# Designing a nanobody against a phosphopantetheine-binding protein

The target is a phosphopantetheine-binding protein from Cyanophyceae.

Target sequence: MSDTNQAKLFEILATVAETDVGKVSSEIDLTALGLSSIDVTEVMFEIEEEFLVEFPDQEDITKRFDGLKTVNDLLTIVNTLIAEKEGG

Starting nanobody (the binder), numbered sequentially: EVQLVESGGGLVQPGGSLRLSCAASGFISRYSLTAWFRQAPGKEREGVSGIVARWDATYYADSVKGRFTISSDNAKNTVYLQMNSLRPEDTAVYYCARTDRPTRYEYEPSYYAYWGKGTLVTVSS

The predicted pose of the binder on its target:
């Protein structure tokens, strides 16, 4: 997966969080960016539009991943979905 | 076409409870946000609570946190607002609204494309 995908994801996060992209890092909690659960759904929608993927339902996210707390958690999910789309 | 029908309003004493329902028909996207707004006489319409049912993502206005609970029954395409510990200040016409695009402007009425006709809640001794 390319640094371009991470850069696009960081821009989506920064836009929804209304902050500079330079304040986004993989290690921080999504809540540390000021993202509510509603804001996270907007991020998910924008990711689906940008990468042409679909997030699995909430149960599958919980079973397949360590949840969705940090930016890195989101990166992991998105990279997995892109790889599955390209490998399918 | 999307149609929203509210029900459950009425007259209740302070400290009482009511449960509002918003039944939706028509297409519902994976990211549909359904929200309750209210408007008291002489005041602007204000956001109360909302839910993206598919993701169980919710929010509440500070004035109702801990007293109101929003929930959904996805099989019935219905969103509920359980209103407990009601106060006279909660008296208003309550409107159900929906947008099919998620938004960080969830409290802004202009962002919602579909509206119900409203249900009156009166909290009075």
């Amino acid at each position: 997966m390319s640094d371009t995908n991470q850069a696009k994801l960081f821009e989506i996060l920064a836009t929804v969080a209304e902050t500079d992209v330079g304040k986004v890092s993989s290690e921080i909690d999504l809540t540390a960016l000021g993202l509510s659960s509603i804001d996270v759904t907007e991020v998910m929608f924008e990711i689906e539009e940008e990468f042409l993927v679909e997030f699995p339902d909430q149960e599958d996210i919980t079973k397949r991943f360590d949840g969705l707390k940090t930016v890195n958690d989101l990166l992991t999910i998105v990279n997995t979905l892109i790889a599955e789309k390209e490998g399918g | 076409e999307v149609q929203l029908v509210e029900s459950g309003g009425g007259l209740v004493q302070p400290g009482g409870s009511l449960r509002l329902s918003c039944a939706a028909s028509g297409f519902i996207s994976r990211y549909s946000l359904t929200a309750w707004f209210r408007q008291a006489p002489g005041k602007e319409r204000e956001g109360v609570s909302g839910i993206v049912a598919r993701w169980d993502a919710t929010y509440y206005a500070d004035s109702v946190k801990g007293r109101f609970t929003i929930s959904s029954d996805n099989a019935k395409n219905t969103v509920y607002l359980q209103m407990n510990s009601l106060r006279p200040e909660d008296t208003a016409v309550y409107y159900c609204a929906r947008t099919d695009r998620p938004t960080r402007y969830e409290y802004e009425p202009s962002y919602y494309a579909y509206w119900g006709k409203g249900t009156l809640v009166t909290v009075s001794s």

All structures and binding effects described here come from computation rather than measurement.

## Mutant 1: Y105F

Is Y105F, in the binder's CDR3 loop, likely to harm binding?

Result: No, it is likely neutral. Binder Y105 only grazes target E18, and phenylalanine makes no lasting contact, so the hydroxyl seems dispensable. The starting design remains the template, the best design so far, on which each mutant is built and against which it is judged.

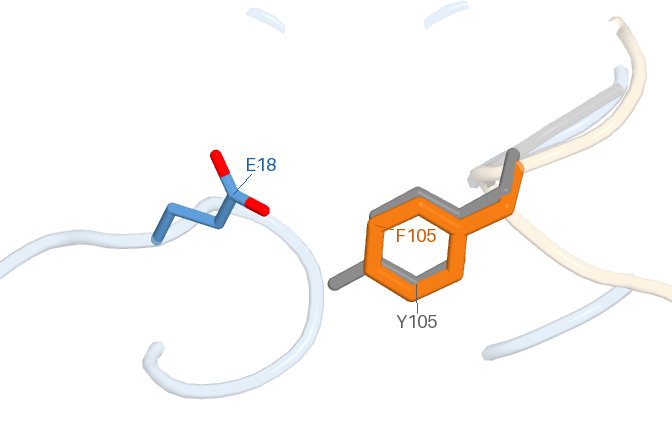
Y105F near target E18, with the old side chain gray, the new one orange and target residues blue. The close-ups each come from a single predicted structure, whose polar contacts are dashed; the text counts only contacts that most of the models share.

## Mutant 2: E106Y

Claim: the CDR3 mutant E106Y and the template bind about equally. True or false?

Result: False; the mutant is predicted to bind better. Binder E106 places a negative charge close to target D39, whereas tyrosine is uncharged and rests against target I38. Relief of repulsion and new hydrophobic contact probably both help, although binder Y31 loses touch with target T41. E106Y joins the template.

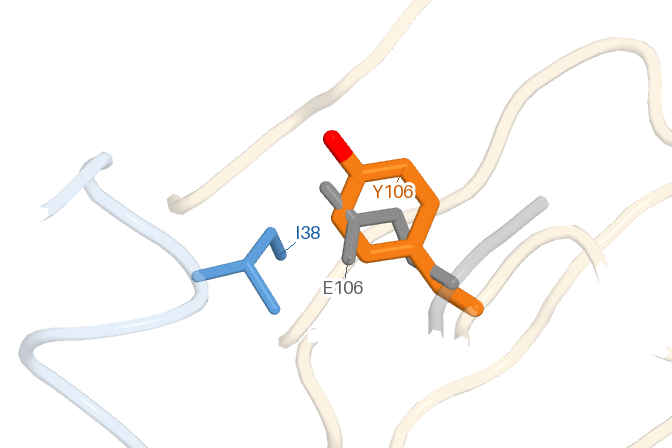
E106Y beside target I38.

## Mutant 3: Y31H, Y105M

Do Y31H in CDR1 and Y105M in CDR3 leave binding unchanged?

Result: No, predicted binding drops sharply. Binder Y31 lies against target M44, F45 and E48 and hydrogen-bonds to E48. Histidine keeps that bond but rests only on F45. Methionine loses the hydrogen bond that Y105 makes to target E18 in this template. Binder R54 gains a bond to the backbone of target F55. Reduced coverage of the helix may matter, but neither change is tested alone, and both are dropped.

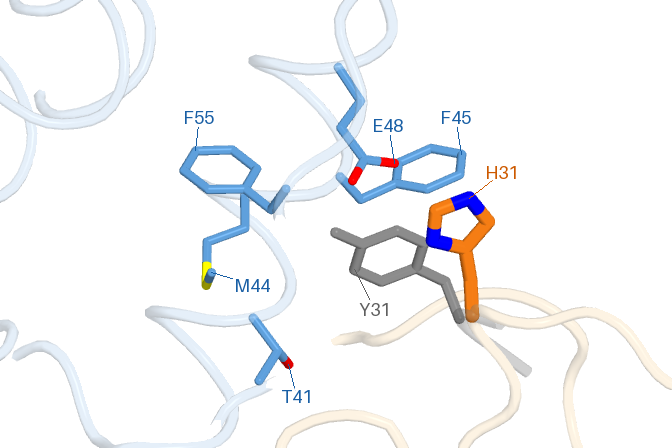
Y31H with target T41, M44, F45, E48 and F55.

## Mutant 4: W55Y, A57V, P102H, R104Y

If you tried W55Y and A57V in CDR2 with P102H and R104Y in CDR3, what would you anticipate?

Result: A large decline in predicted binding. The mutant cannot be placed reliably on the target, so its contacts are unknown. In the template, binder W55 covers target T41, M44, F55, D57 and Q58, A57 meets S37 and I38, and P102 sits on T41, E42 and F45. Binder R104 forms salt bridges with target E18 and D39, which tyrosine cannot replace. No single change can be blamed, and the template stays.

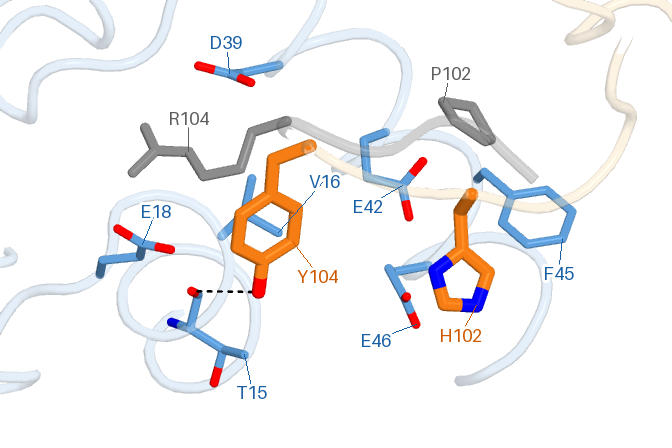
R104Y and P102H with target T15, V16, E18, D39, E42, F45 and E46.

## Mutant 5: V52F

Does V52F in CDR2 favour binding or disfavour it?

Result: It strongly disfavours predicted binding. Binder V52 touches target T41, and phenylalanine reaches I38 as well. Elsewhere, binder Y31 trades target M44 for T41, binder W55 loses target F55, and binder Y105 loses its bond to E18. The ring is probably too bulky and displaces its neighbours. V52 stays.

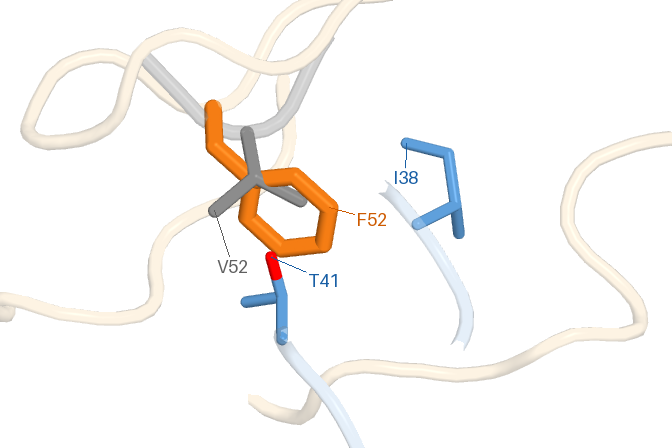
V52F against target I38 and T41.

## Mutant 6: Y31F, R54E, A57V, T103R

Do Y31F, R54E, A57V and T103R, spread over all three CDRs, give the target a stronger partner?

Result: No, an equivalent one by prediction. Binder F31 still covers target M44, F45 and E48, without the hydrogen bond. Binder E54 gives up the salt bridge to target D57, V57 adds contact with T41, and position 103 stays peripheral. Binder P102 loses target F45, and contact with E18 shifts from R104 toward Y105. Gains and losses may cancel. None of the changes is kept.

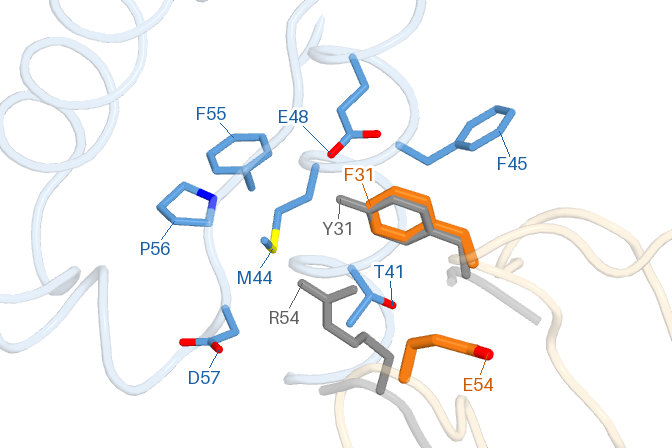
Y31F and R54E with target T41, M44, F45, E48, F55, P56 and D57.

## Mutant 7: Y105Q

Is Y105Q likely to harm binding?

Result: No, it is likely neutral. Glutamine only brushes target E18, to which binder Y105 hydrogen-bonds, and binder R104 also fits less closely against E18. The bond from position 105 evidently adds little. The template stays.

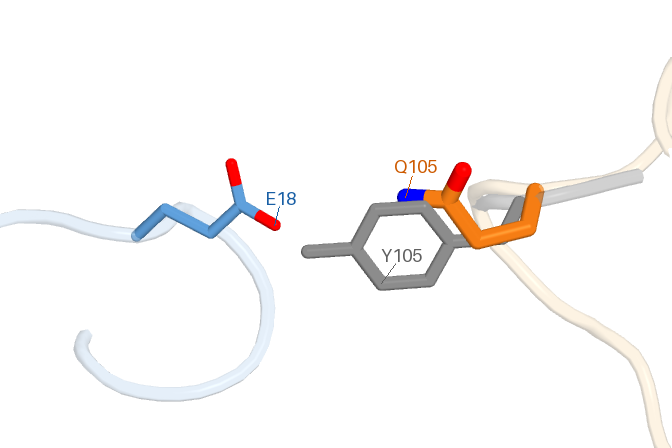
Y105Q near target E18.

## Mutant 8: W55F, A57V, P102G, P109A

Claim: a mutant with W55F, A57V, P102G and P109A binds about as well as the template. True or false?

Result: False; it is predicted to bind worse. Binder F55 retains only target M44 from the tryptophan's broad footprint. G102 scarcely reaches target E42 and F45, and neighbouring binder R101 loses F45 and a salt bridge to E46. V57 keeps the alanine's contacts, and position 109 stays off the target. Glycine may loosen CDR3, but its effect is not isolated. Despite a few new contacts elsewhere, the template stays.

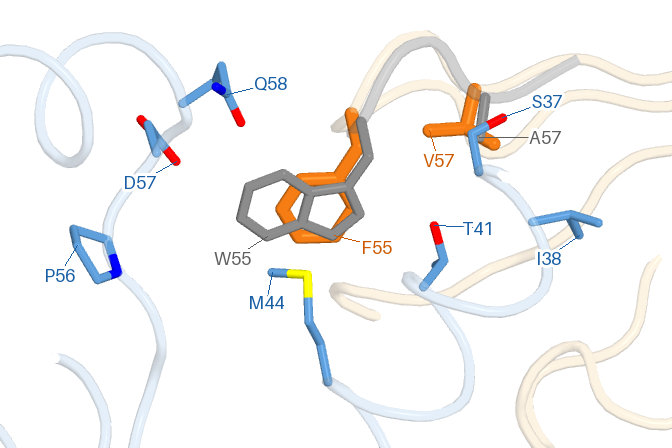
W55F and A57V with target S37, I38, T41, M44, P56, D57 and Q58.

## Mutant 9: Y31L, L33W

Do Y31L and L33W, both in CDR1, leave binding unchanged?

Result: No, predicted binding falls steeply, and no trustworthy bound arrangement emerges. Leucine removes the binder's ring and hydroxyl from target M44, F45 and E48. Tryptophan adds considerable bulk where binder L33 just skims target I38. Either could disrupt the fit, and both are discarded.

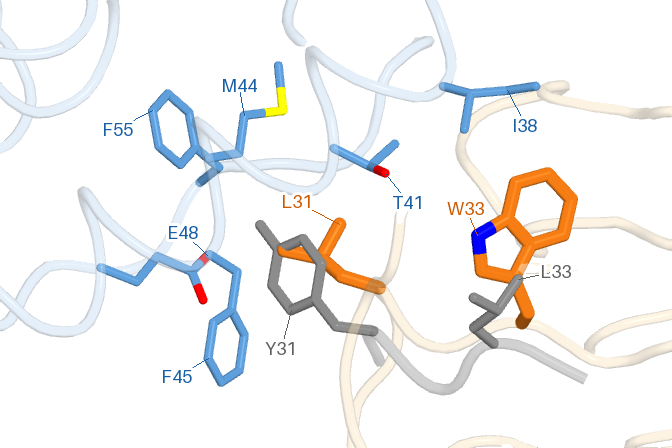
Y31L and L33W with target I38, T41, M44, F45, E48 and F55.

## Mutant 10: R54K, P102S

If you tried R54K with P102S, what would you anticipate?

Result: Essentially no change in predicted binding. Lysine preserves the binder's salt bridge to target D57. Serine gives up proline's nonpolar contact with target E42 and F45 but hydrogen-bonds to T41 and to the backbone of T41 and E42. Binder Y31 also regains target T41. Polar contacts seem able to compensate here, but the template stays.

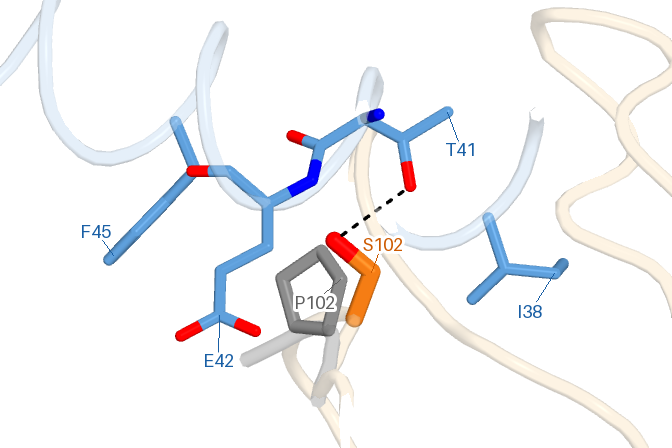
P102S with target I38, T41, E42 and F45.

## Mutant 11: R30K, Y31H, W55F, R104N

Does combining R30K, Y31H, W55F and R104N favour binding or disfavour it?

Result: It heavily disfavours predicted binding. Binder K30 keeps the salt bridge to target E48 and adds one to E54, but loses the bond to target F55's backbone. H31 again misses target M44, and binder F55 lacks the tryptophan's contact with D57 and Q58. N104 retains some hydrogen bonding but cannot form salt bridges with target E18 and D39. That lost charge and the recurring histidine are both plausible causes. Nothing is carried forward.

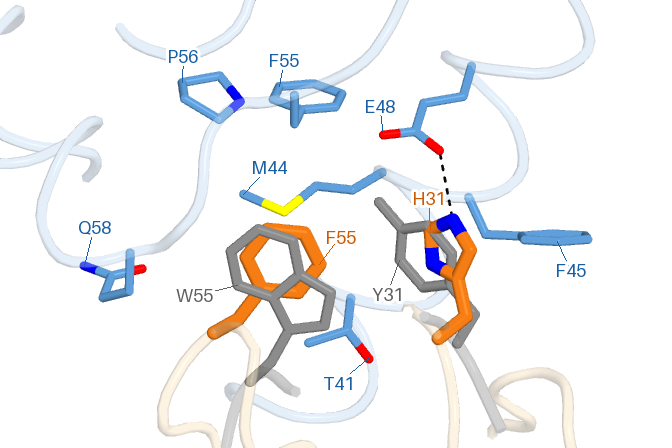
W55F and Y31H with target T41, M44, F45, E48, F55, P56 and Q58.

## Mutant 12: R54T, W55F

Could you check whether R54T with W55F gives the target a stronger partner?

Result: Yes, a stronger one by prediction. Binder T54 lies against target D57 and forms a backbone-to-backbone hydrogen bond with Q58. Binder F55 nestles among target T41, M44, F55 and I61, a largely hydrophobic patch. The salt bridge from position 54 to target D57 goes, but binder R30 now pairs with D57 and E54.

The smaller side chains may let CDR2 settle closer. W55F also appears in weaker mutants, so the credit goes to the pair, and both join the template.

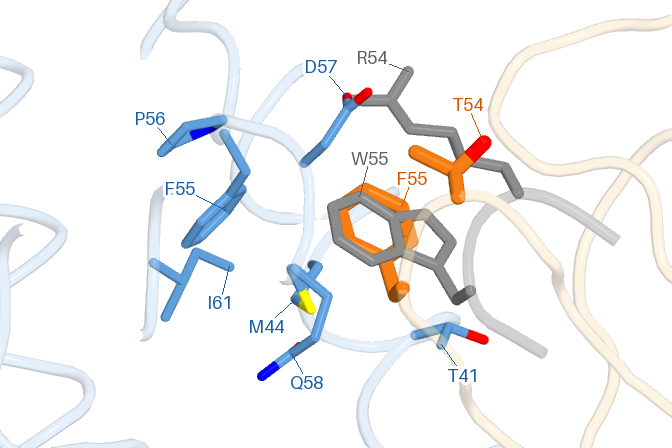
W55F and R54T with target T41, M44, F55, P56, D57, Q58 and I61.

## Mutant 13: Y59W, T99V, T103I, R104K

Are Y59W in CDR2 and T99V, T103I and R104K in CDR3 likely to harm binding?

Result: No, they are likely beneficial. Binder W59 rests on target I38, as the tyrosine does, while V99 and I103 make little or no contact. K104 keeps the salt bridge to target D39 and the bond to V16's backbone, but loses the E18 salt bridge and the bonds to A17 and E42. Binder P102 also loses target T41, and Y105 its bond to E18. The contacts do not explain the gain. All four changes enter the template.

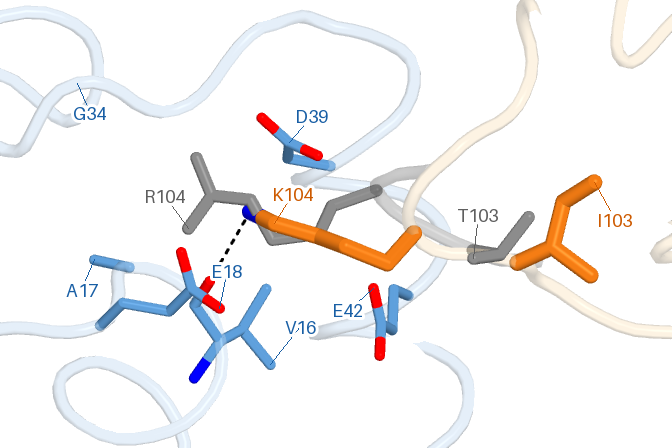
R104K and T103I with target V16, A17, E18, G34, D39 and E42.

## Mutant 14: Y31V, F55Y

Claim: the binder with Y31V and F55Y binds about as well as the template. True or false?

Result: True, about equally in the prediction. Binder V31 touches only target F45, but binder Y55 keeps the phenylalanine's contacts and takes over the hydrogen bond to E48. Binder R101 gains target F45 and salt bridges to E42 and E46, while R30 loses D57 and A57 loses I38. A ring at 31 thus seems dispensable when other residues compensate. The template stays.

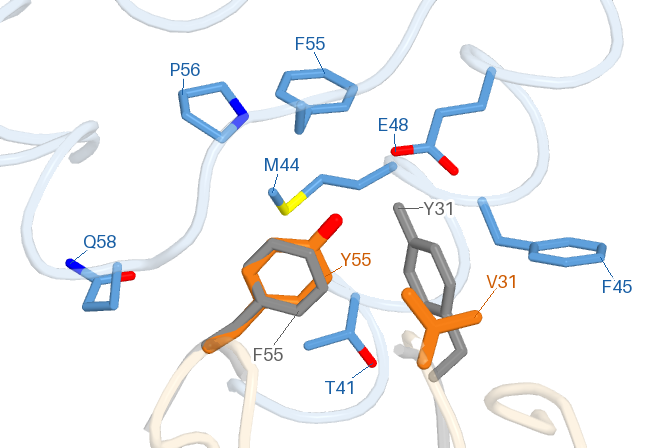
F55Y and Y31V with target T41, M44, F45, E48, F55, P56 and Q58.

## Mutant 15: T58I

Does T58I in CDR2 leave binding unchanged?

Result: Yes, it is predicted to be about the same. Binder position 58 hydrogen-bonds to target S37 through its backbone, which isoleucine does too. T58 stays.

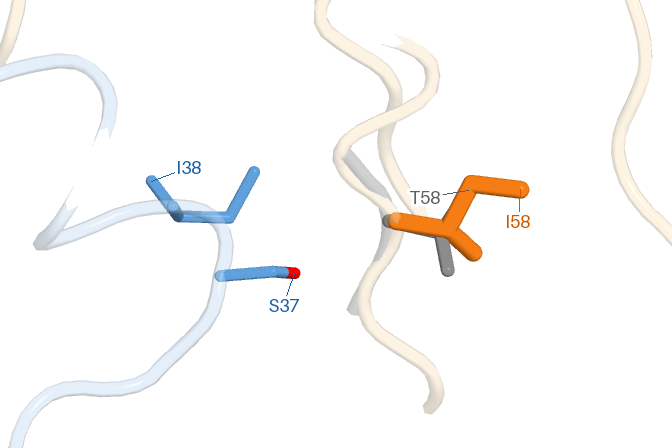
T58I near target S37 and I38.

## Mutant 16: L33V, W59Y, K104R, Y105W

If you tried L33V, W59Y, K104R and Y105W together, what would you anticipate?

Result: A decline in predicted binding. Binder R104 pairs with target E42, abandoning the lysine's contacts with V16, E18 and D39. Y59 still meets target I38, while V33 and W105 lose marginal contacts. Binder V52 gains target I38, but Y106 loses a hydrogen bond to S36. A shifted CDR3 may be responsible, though not necessarily through arginine, which reaches D39 in earlier templates. The changes are dropped.

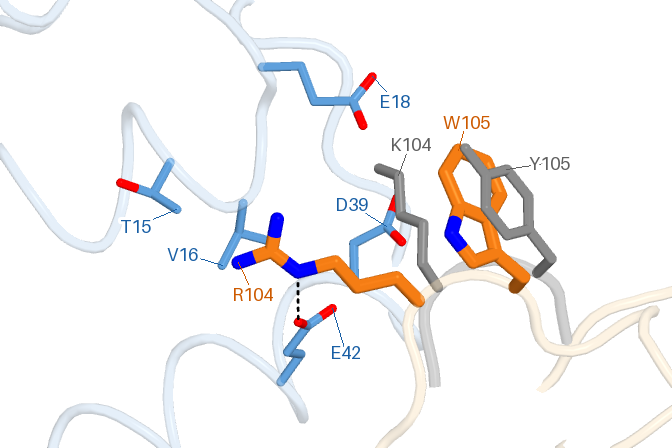
K104R and Y105W with target T15, V16, E18, D39 and E42.

## Mutant 17: T54S

Does T54S favour binding or disfavour it?

Result: It disfavours predicted binding. Serine keeps the binder's backbone bond with target Q58 but no longer rests against D57. The two side chains differ only by a methyl group, so that close fit probably matters in this template. T54 stays.

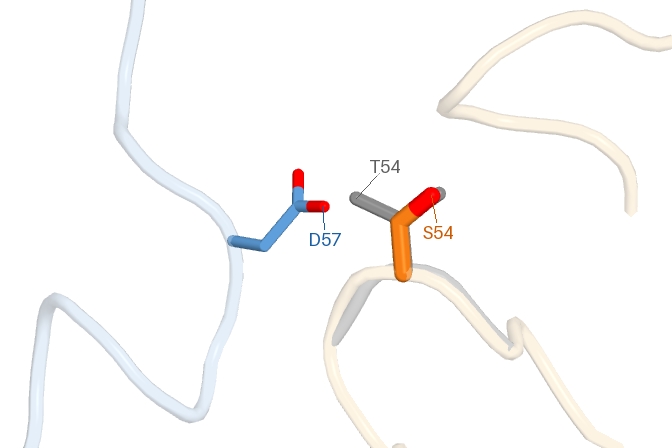
T54S beside target D57.

## Mutant 18: R30K, D56T, A57H, K104D

Could you check whether R30K, D56T, A57H and K104D give the target a stronger partner?

Result: No, a much weaker one by prediction. Binder D104 loses the lysine's contacts and puts a negative charge near target E42. K30 loses the salt bridge to target D57, and T56 retreats from Q58. H57 gains hydrogen bonds to target T41 and the backbone of S37, but binder F55 loses T41 and Y106 its bond to S36. Charge reversal beside an acidic surface is a likely contributor, though it is not isolated. The template stays.

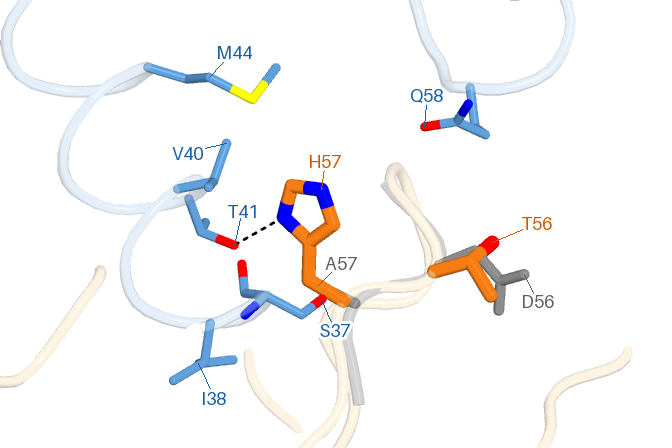
A57H and D56T with target S37, I38, V40, T41, M44 and Q58.

## Mutant 19: D56R, Y105D

Are D56R and Y105D likely to harm binding?

Result: No, they are likely neutral. Binder R56 keeps contact with target Q58 and adds a salt bridge to E59, while D105 loses the tyrosine's faint contact with target E18. The new bridge brings no evident net gain, and the template stays.

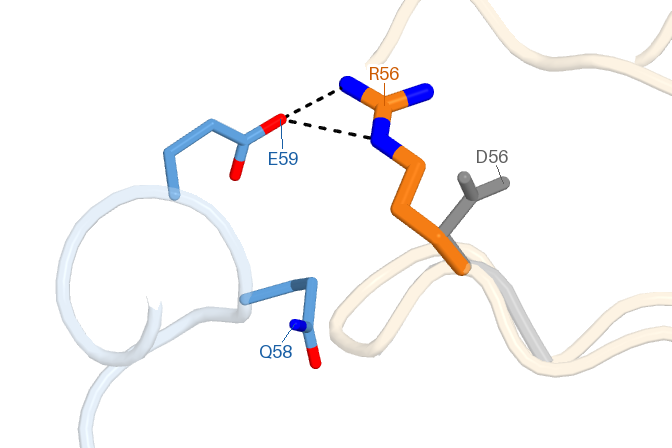
D56R with target Q58 and E59.

## The best design

Mutant 13 is the best overall. It carries R54T, W55F, Y59W, T99V, T103I, R104K and E106Y, has a confidently modelled interface, and is predicted to bind far better than the starting nanobody.

Final sequence: EVQLVESGGGLVQPGGSLRLSCAASGFISRYSLTAWFRQAPGKEREGVSGIVATFDATWYADSVKGRFTISSDNAKNTVYLQMNSLRPEDTAVYYCARVDRPIKYYYEPSYYAYWGKGTLVTVSS

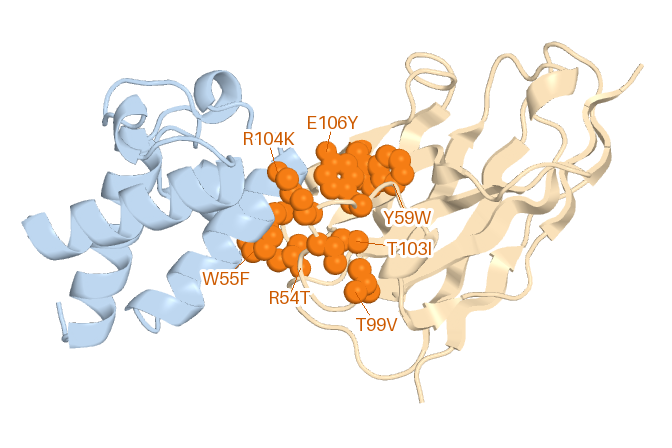
The final complex, with the target pale blue, the binder pale orange and side chains that differ from the start as orange spheres.

## What this target wants from a binder

The predictions favour covering the target's helical face, around I38, T41, M44 and F45, with well-fitted nonpolar and aromatic side chains. Binder Y31 and F55 cover the M44 side, while W59 and Y106 meet I38. Between them, compact V52, A57 and P102 suit the available space. Binder T54 fits against target D57 and does better than serine.

Around that face, the predictions favour positive charge facing the target's acids: binder R30 toward E48 and D57, and K104 toward D39. Binder position 58 contributes through its backbone, and 105 accepts several quite different side chains.

The clearest things to avoid are a bulky ring at binder position 52 and glutamate at 106. Histidine at 31 and loss of positive charge at 104 appear only in much weaker mutants, although always alongside other changes. Added contacts are no guarantee of better predicted binding, especially when neighbouring residues lose theirs.